User: Here is a nanobody designed against the molybdopterin synthase sulfur carrier subunit from Fervidicoccus.

Target: MGADALKIRIRAFGLVKDLTGWDEKEEEVEDDLSVGELMRRIEFYYMRGARSEGLIVLVNGKRAPENQALKEGDEVAIIPPPSGG

Starting nanobody: QVQLVESGGGLVRPGGSLRLSCAASGSTFGINAMGWYRQAPGKQRELVARINDDGITFYADSVKGRFTISRDNAKNAVYLQMNSLKPEDTAVYYCNAGLRNRPLFAYWGQGTQVTVSS

Predicted complex (target, then binder):
């Protein structure tokens, strides 16, 4: 049971796309991975250690708290914050 | 699949040191990054330190200057040298490992308790 992995789709926008080098990517993650931990892994593996603080993260079009668990088929959008003040 | 076994936890007085070890076994081909997380009671699990296979490291601000992560690629092992320990470092420490072919997927160990108390 417990499939080894959930499949999710990640979309990167703006400067996030520049940092990751891709605009869309399907990825596998373990069950019950939180949005916050996903972002830390993306920061480490795809953003060369650049901090992801302040990015807007949507799961299926809605803002997601850091502790929200990902589910099979989730679409995660990573959007840079609005510029300036 | 990959199995991770942590060791080196225990009880230590404030200011003391501990060295955690984590060994990976099983289908370890392609292990890319390894790291340490910790979880104190009532808190979310947090990243402590991470090191990839080319030696690039990351440390949480709360442990910089006190903790050092290192790895032995030949043994598929990662270590955390913890110096100047504080009561705030008390937590279960977990090893994790990522694979190249599933970069956002991680295997986790069962954890080792570290308690810093007088």
């Amino acid at each position: 049971m417990g499939a080894d992995a959930l499949k999710i789709r990640i979309r990167a926008f703006g400067l996030v796309k520049d940092l990751t080098g891709w605009d869309e990517k399907e990825e596998e993650v373990e069950d019950d991975l939180s949005v916050g931990e996903l972002m830390r892994r993306i920061e480490f593996y795809y953003m060369r250690g650049a901090r992801s603080e302040g990015l807007i993260v949507l799961v299926n079009g809605k803002r997601a708290p850091e502790n929200q668990a990902l589910k099979e088929g989730d679409e995660v959008a990573i959007i840079p914050p609005p510029s300036g003040g | 699949q990959v199995q991770l076994v942590e060791s080196g936890g225990g009880l230590v007085r404030p200011g003391g040191s501990l060295r955690l070890s984590c060994a990976a076994s099983g289908s370890t081909f392609g292990i890319n990054a390894m790291g340490w997380y910790r979880q104190a009671p009532g808190k979310q699990r947090e990243l402590v330190a991470r090191i990839n296979d080319d030696g690039i490291t990351f440390y949480a601000d709360s442990v910089k200057g006190r903790f050092t992560i290192s790895r032995d690629n030949a043994k598929n092992a990662v270590y955390l040298q913890m110096n100047s320990l504080k009561p705030e470092d008390t937590a279960v420490y977990y090893c994790n490992a990522g694979l190249r072919n599933r970069p956002l997927f991680a295997y986790w160990g069962q954890g080792t308790q570290v308690t810093v108390s007088s």

How does it sit?

Reply: These structures and binding effects are computed, so they may be mistaken. Numbering runs sequentially along each chain, not by antibody convention.

The binder's CDR3 makes most of the contacts: Leu104 nestles among target Leu38, Arg41, Ile42 and Tyr46, while Arg102, Phe105 and Ala106 line target Glu28 to Glu30. Binder Tyr37 and Arg50 hold target Glu37, and Trp108 hydrogen-bonds to target Glu30.

User: Binder Ala33 grazes target Phe44 and Tyr45, and Phe105 rests on target Ala5 and Glu28 to Glu30. Do Ala33→Gln and Phe105→Tyr help or harm?

Reply: Neither, really, in the predictions, so the parent sequence stays. Gln33 leans on target Phe44, and Tyr105 keeps the old ring's neighbours.

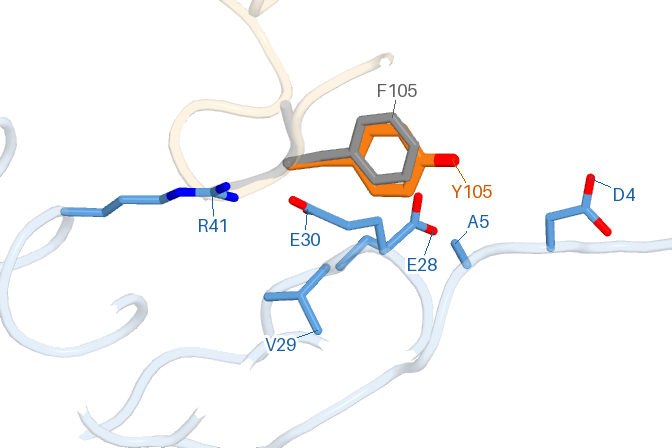
Phe105→Tyr near target Ala5, Glu28 and Glu30, with the old side chain gray, the new orange and target residues blue. Each close-up shows one of several predicted models, with close polar atoms joined by dashes; only those that persist from model to model count as bonds in the text.

User: Binder Asn96 brushes target Arg41. Does Asn96→Thr, with Phe105→Trp at that same ring, undermine the parent sequence?

Reply: Yes, predicted binding weakens, and the mutant has no reliable placement. Tryptophan may be too bulky, but either edit could be responsible.

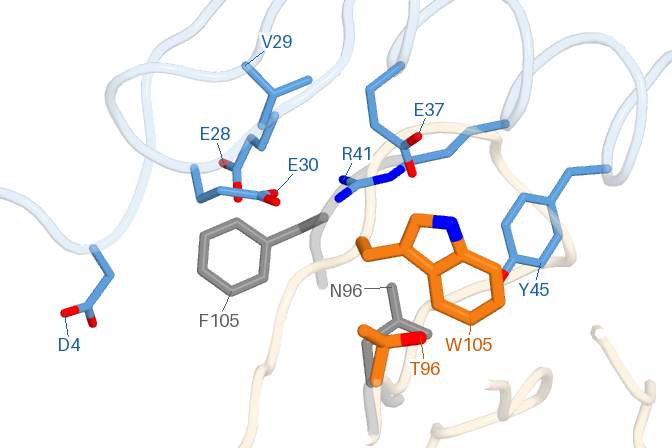
Asn96→Thr and Phe105→Trp overlaid on the parent pose, near target Glu30 and Arg41.

User: Binder Arg102 forms a salt bridge with target Glu28, and Ala106's backbone hydrogen-bonds to target Glu30. What do Arg102→Glu and Ala106→Pro do to affinity?

Reply: They lower predicted affinity, leaving the pose uncertain. Glutamate would face a like charge, and proline has no backbone NH to donate.

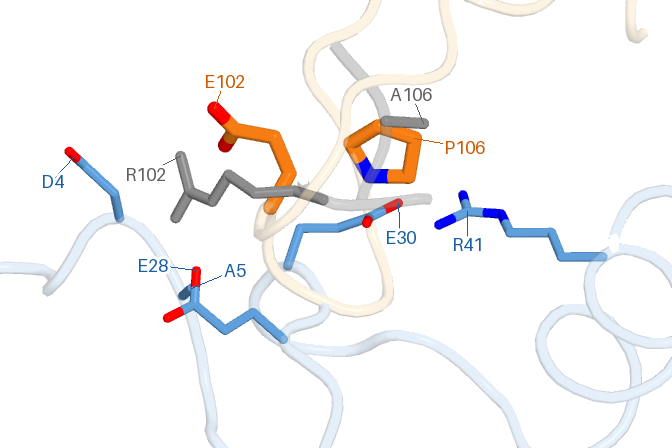
Arg102→Glu and Ala106→Pro overlaid on the parent pose, near target Glu28 and Glu30.

User: Binder Pro103 touches target Tyr46, and Leu104 sits beside Ile42, its backbone bonded to target Arg41. Do Pro103→Leu and Leu104→Val help or harm?

Reply: They are predicted to harm, with no dependable pose. Valine may fall short of the pocket, or losing proline may loosen the loop.

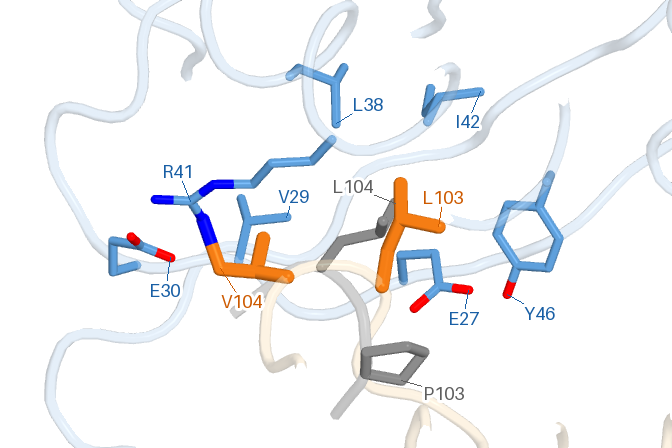
Pro103→Leu and Leu104→Val near target Leu38, Ile42 and Tyr46.

User: Binder Phe58 has no lasting target contact. Does Phe58→Gln, with Arg102→Glu at the Glu28 salt bridge, undermine binding?

Reply: Yes, modelled binding is weaker and placement unclear. Charge reversal is again a suspect, though it is never tested alone.

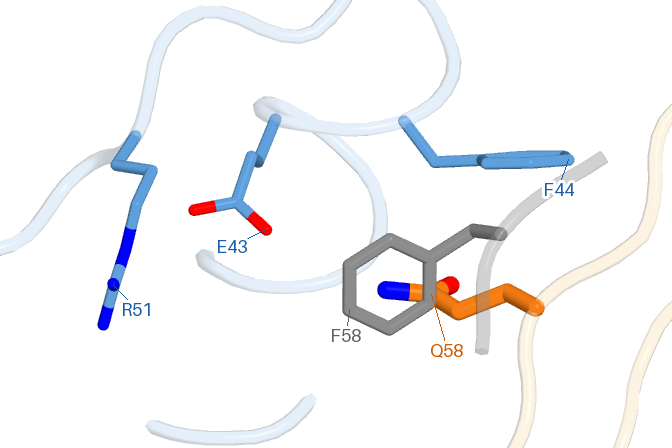
Phe58→Gln near target Phe44 and Arg51.

User: What do Arg102→Asn and Ala106→Glu, at the binder's links to target Glu28 and Glu30, do to affinity?

Reply: Expected affinity drops, and no clear pose emerges. Removing a positive charge and adding a negative one probably suits this acidic stretch poorly.

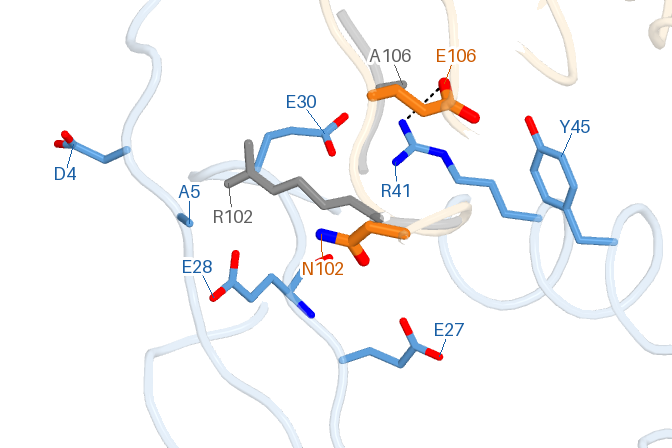
Arg102→Asn and Ala106→Glu near target Glu28 and Glu30.

User: Do Arg102→Leu and Leu104→Gln, at the binder's salt bridge and pocket residue, help or harm?

Reply: The predictions say harm, without settling on a pose. Leucine cannot pair with target Glu28, and glutamine would put a polar group among greasy side chains.

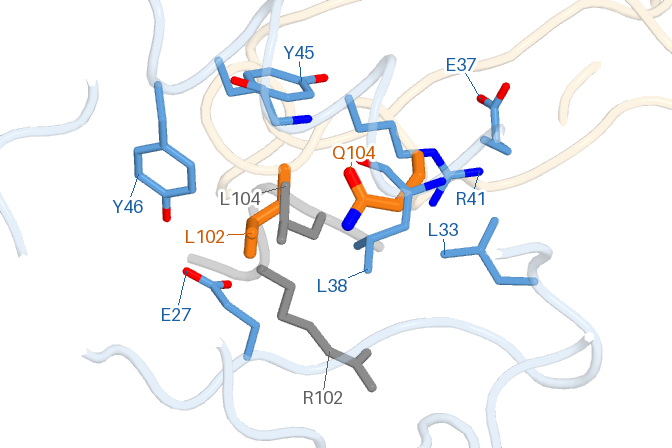
Arg102→Leu and Leu104→Gln overlaid on the parent pose, near target Leu38, Ile42 and Tyr46.

User: Binder Arg50 pairs with target Glu37 and touches Phe44. Does Arg50→Tyr undermine the parent sequence?

Reply: No, it keeps pace in the predictions, and the parent stays. Tyr50 still meets target Phe44, and binder Arg45 takes over Glu37, perhaps compensating. Binder Gln44 reaches target Asn67, while Leu104 loses target Leu38.

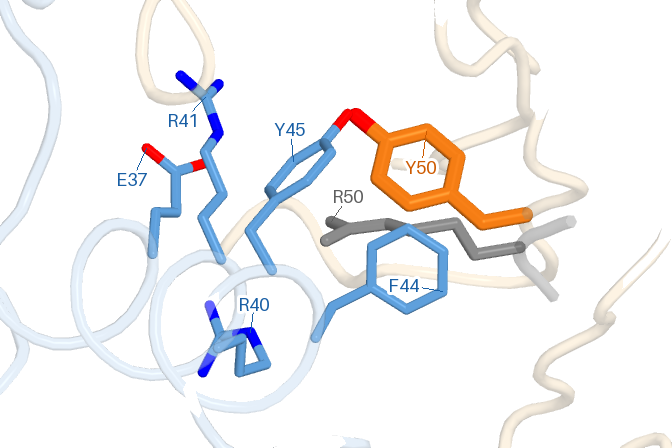
Arg50→Tyr near target Glu37 and Phe44.

User: What does Arg50→Tyr do to affinity alongside Ala106→Gly, where the binder's backbone holds target Glu30?

Reply: Predicted affinity rises greatly, and this mutant becomes the parent sequence. Gly106 keeps the backbone bond, the Arg45 and Gln44 contacts recur, and binder Tyr37 hydrogen-bonds to target Arg41. Since Tyr50 alone is neutral, glycine makes the difference in this background, perhaps by letting the loop settle closer.

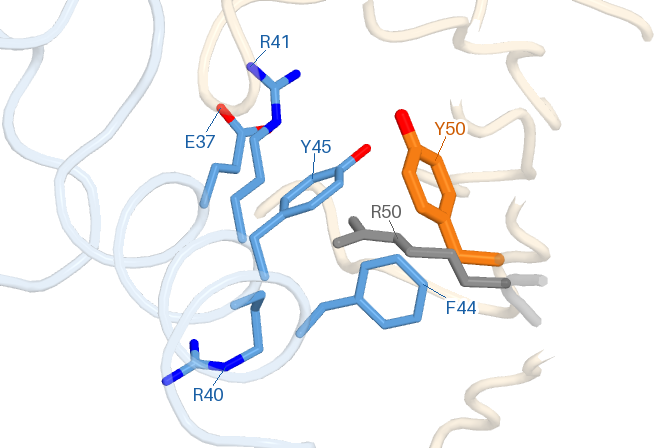
Arg50→Tyr near target Glu37, Arg41 and Phe44.

User: Binder Phe58 still lacks a stable contact, and Pro103 now touches target Tyr45 and Tyr46. Do Phe58→Trp and Pro103→Tyr help or harm?

Reply: They harm predicted binding. Trp58 finds no steady partner and Tyr103 meets the same tyrosines, so the contacts don't explain it. Proline's rigidity may matter.

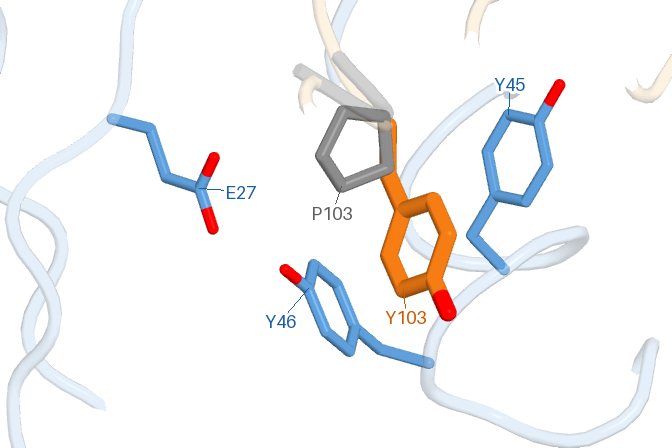
Pro103→Tyr near target Tyr45 and Tyr46.

User: Binder Ile56 skims target Phe44. Does Ile56→Thr, with Leu104→Lys in the pocket, undermine the parent sequence?

Reply: Yes, severely in the predictions, with no trustworthy pose. Burying lysine's charge beside target Arg41 is a plausible cause.

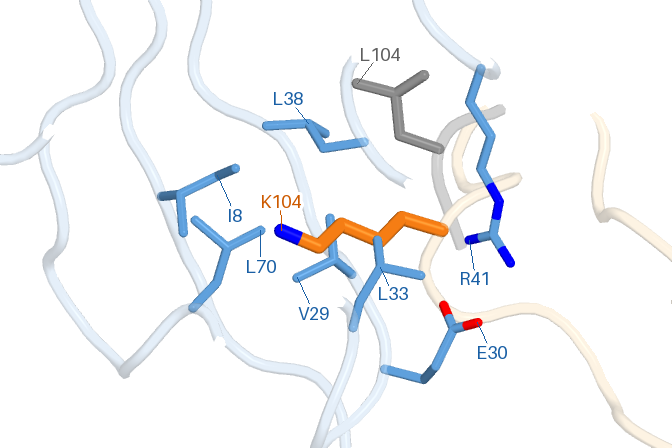
Leu104→Lys overlaid on the parent pose, near target Leu38 and Arg41.

User: Binder Phe105 now also bonds backbone to backbone with target Glu28. What does Phe105→Asn, with Leu104→Tyr in the pocket, do to affinity?

Reply: Computed affinity falls sharply, and the pose is unresolved. Tyrosine may overfill the pocket, while asparagine gives up the ring's broad contact.

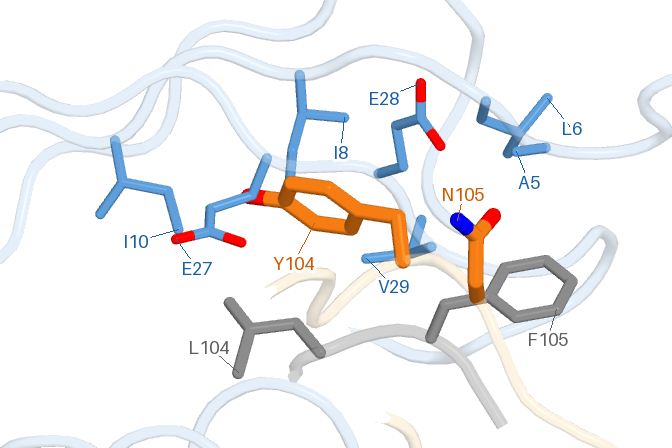
Leu104→Tyr and Phe105→Asn overlaid on the parent pose, near target Glu27, Glu28 and Val29.

User: Does Gly106→Thr, at the backbone bond to target Glu30, help or harm?

Reply: It is predicted to harm greatly, leaving no convincing placement. This lone edit suggests the loop needs glycine's flexibility or lacks room for a branched side chain.

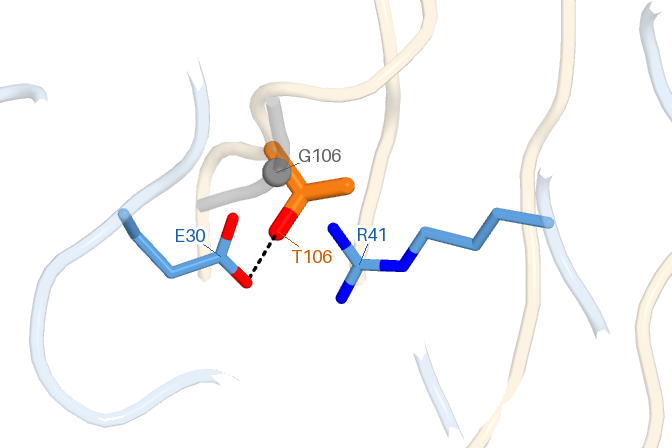
Gly106→Thr near target Glu30 and Arg41.

User: Do Leu104→Asn in the pocket and Gly106→Ser beside target Glu30 undermine binding?

Reply: Yes, modelled binding is much weaker, and the pose doubtful. Asparagine would sacrifice hydrophobic contact and serine might crowd the loop, but their effects can't be separated.

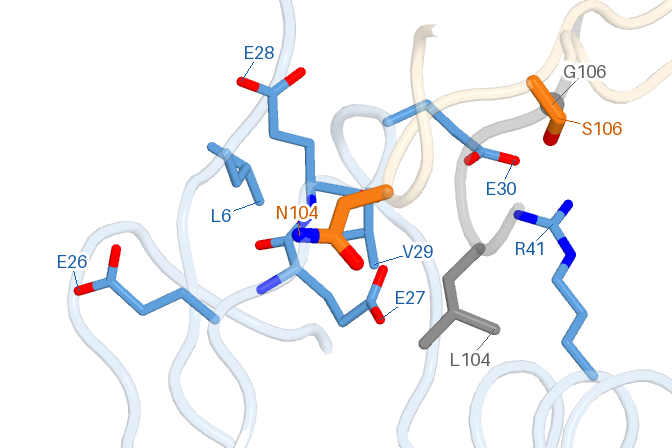
Leu104→Asn and Gly106→Ser overlaid on the parent pose, near target Val29, Glu30 and Arg41.

User: Binder Thr57 has no persistent contact. What does Thr57→Ser, with Arg102→His at the Glu28 salt bridge, do to affinity?

Reply: Predicted affinity drops steeply, with no assured pose. Histidine, shorter and mostly uncharged, probably cannot sustain the bridge.

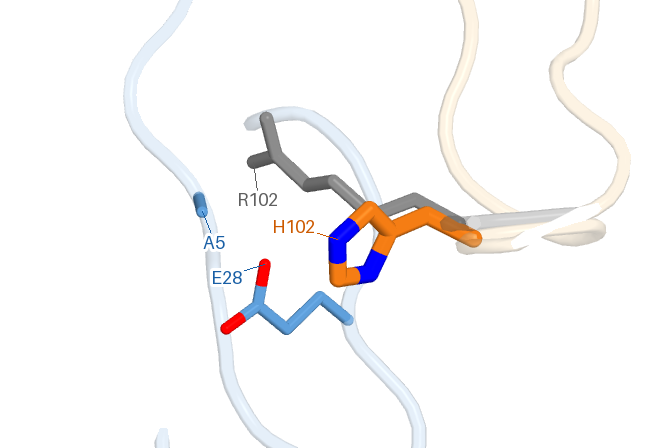
Arg102→His near target Ala5 and Glu28.

User: Binder Ala33 still only grazes target Phe44 and Tyr45. Does Ala33→Gln alone help or harm?

Reply: It helps predicted binding and joins the parent sequence. Gln33 lies against both rings, and binder Asn32 now meets target Tyr45. The longer side chain likely fills a gap.

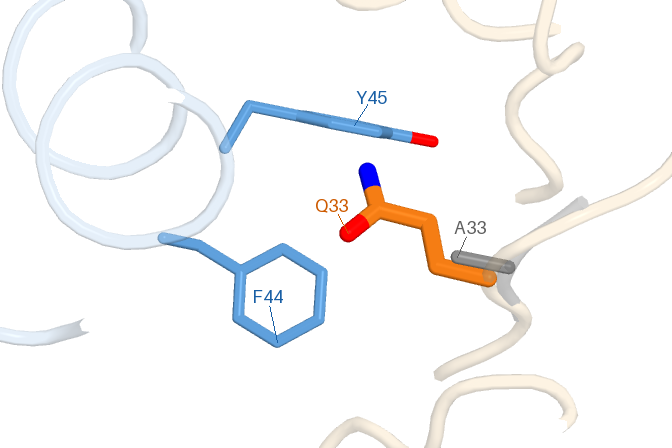
Ala33→Gln near target Phe44 and Tyr45.

User: Binder Asn32 touches and hydrogen-bonds to target Tyr45. Does Asn32→Tyr undermine that?

Reply: Yes, expected binding is far weaker, and the placement becomes uncertain. A large ring probably cannot reproduce asparagine's compact polar fit.

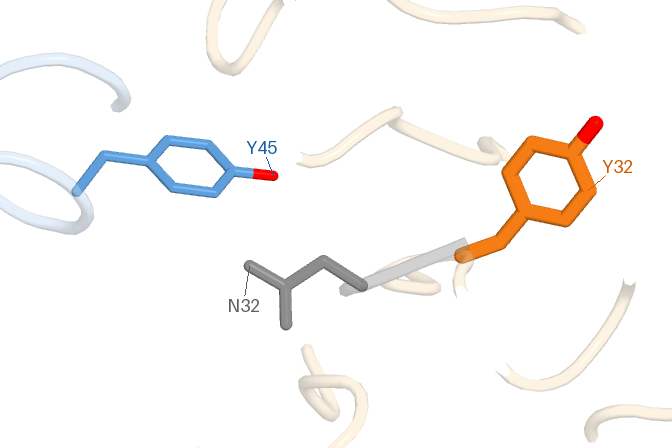
Asn32→Tyr near target Tyr45.

User: Binder Gly98 makes no regular contact, and Phe105 lies along target Glu28 to Glu30. What do Gly98→Ser and Phe105→Tyr do to affinity?

Reply: They raise predicted affinity, and both are kept. Ser98 stays off the target and Tyr105 keeps the old contacts. Binder Phe58 gains target Phe44 and Asp61 pairs with target Arg51, while Leu104 loses Leu38. The binder may shift slightly, but neither edit earns sole credit.

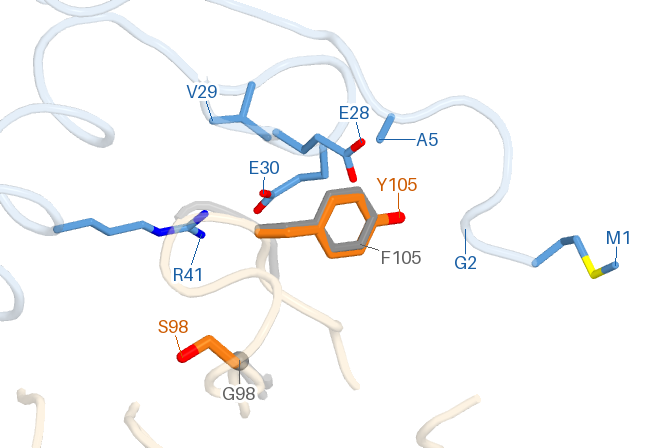
Gly98→Ser and Phe105→Tyr near target Ala5, Glu28 and Glu30.

User: Which design comes out best?

Reply: That last mutant, predicted to bind far better than the start, with a confidently modelled interface. It carries Ala33→Gln, Arg50→Tyr, Gly98→Ser, Phe105→Tyr and Ala106→Gly.

Final nanobody: QVQLVESGGGLVRPGGSLRLSCAASGSTFGINQMGWYRQAPGKQRELVAYINDDGITFYADSVKGRFTISRDNAKNAVYLQMNSLKPEDTAVYYCNASLRNRPLYGYWGQGTQVTVSS

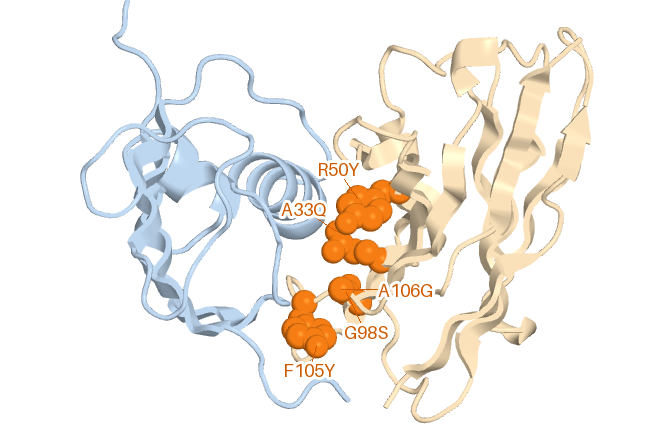
The whole final complex, with the target pale blue, the binder pale orange and changed side chains as orange spheres.

User: What does this target want from a binder?

Reply: The predictions favor a CDR3 with Arg102 facing target Glu28, Pro103 against target Tyr45, Leu104 in the pocket by target Ile42 and Tyr46, phenylalanine or tyrosine at 105, and glycine at 106 bonding to target Glu30. Around target Phe44 and Tyr45, they favor binder Asn32, Gln33, Tyr50 and Phe58. In the framework, Arg45 and Asp61 offer opposite charges to target Glu37 and Arg51, while Tyr37 and Trp108 hydrogen-bond to target Arg41 and Glu30.

They disfavor threonine at binder position 106 and tyrosine at 32, each tested alone. On less direct evidence from paired edits, they also disfavor replacing Arg102 or Pro103, adding negative charge near the target's glutamates, and making Leu104 polar, smaller or bulkier.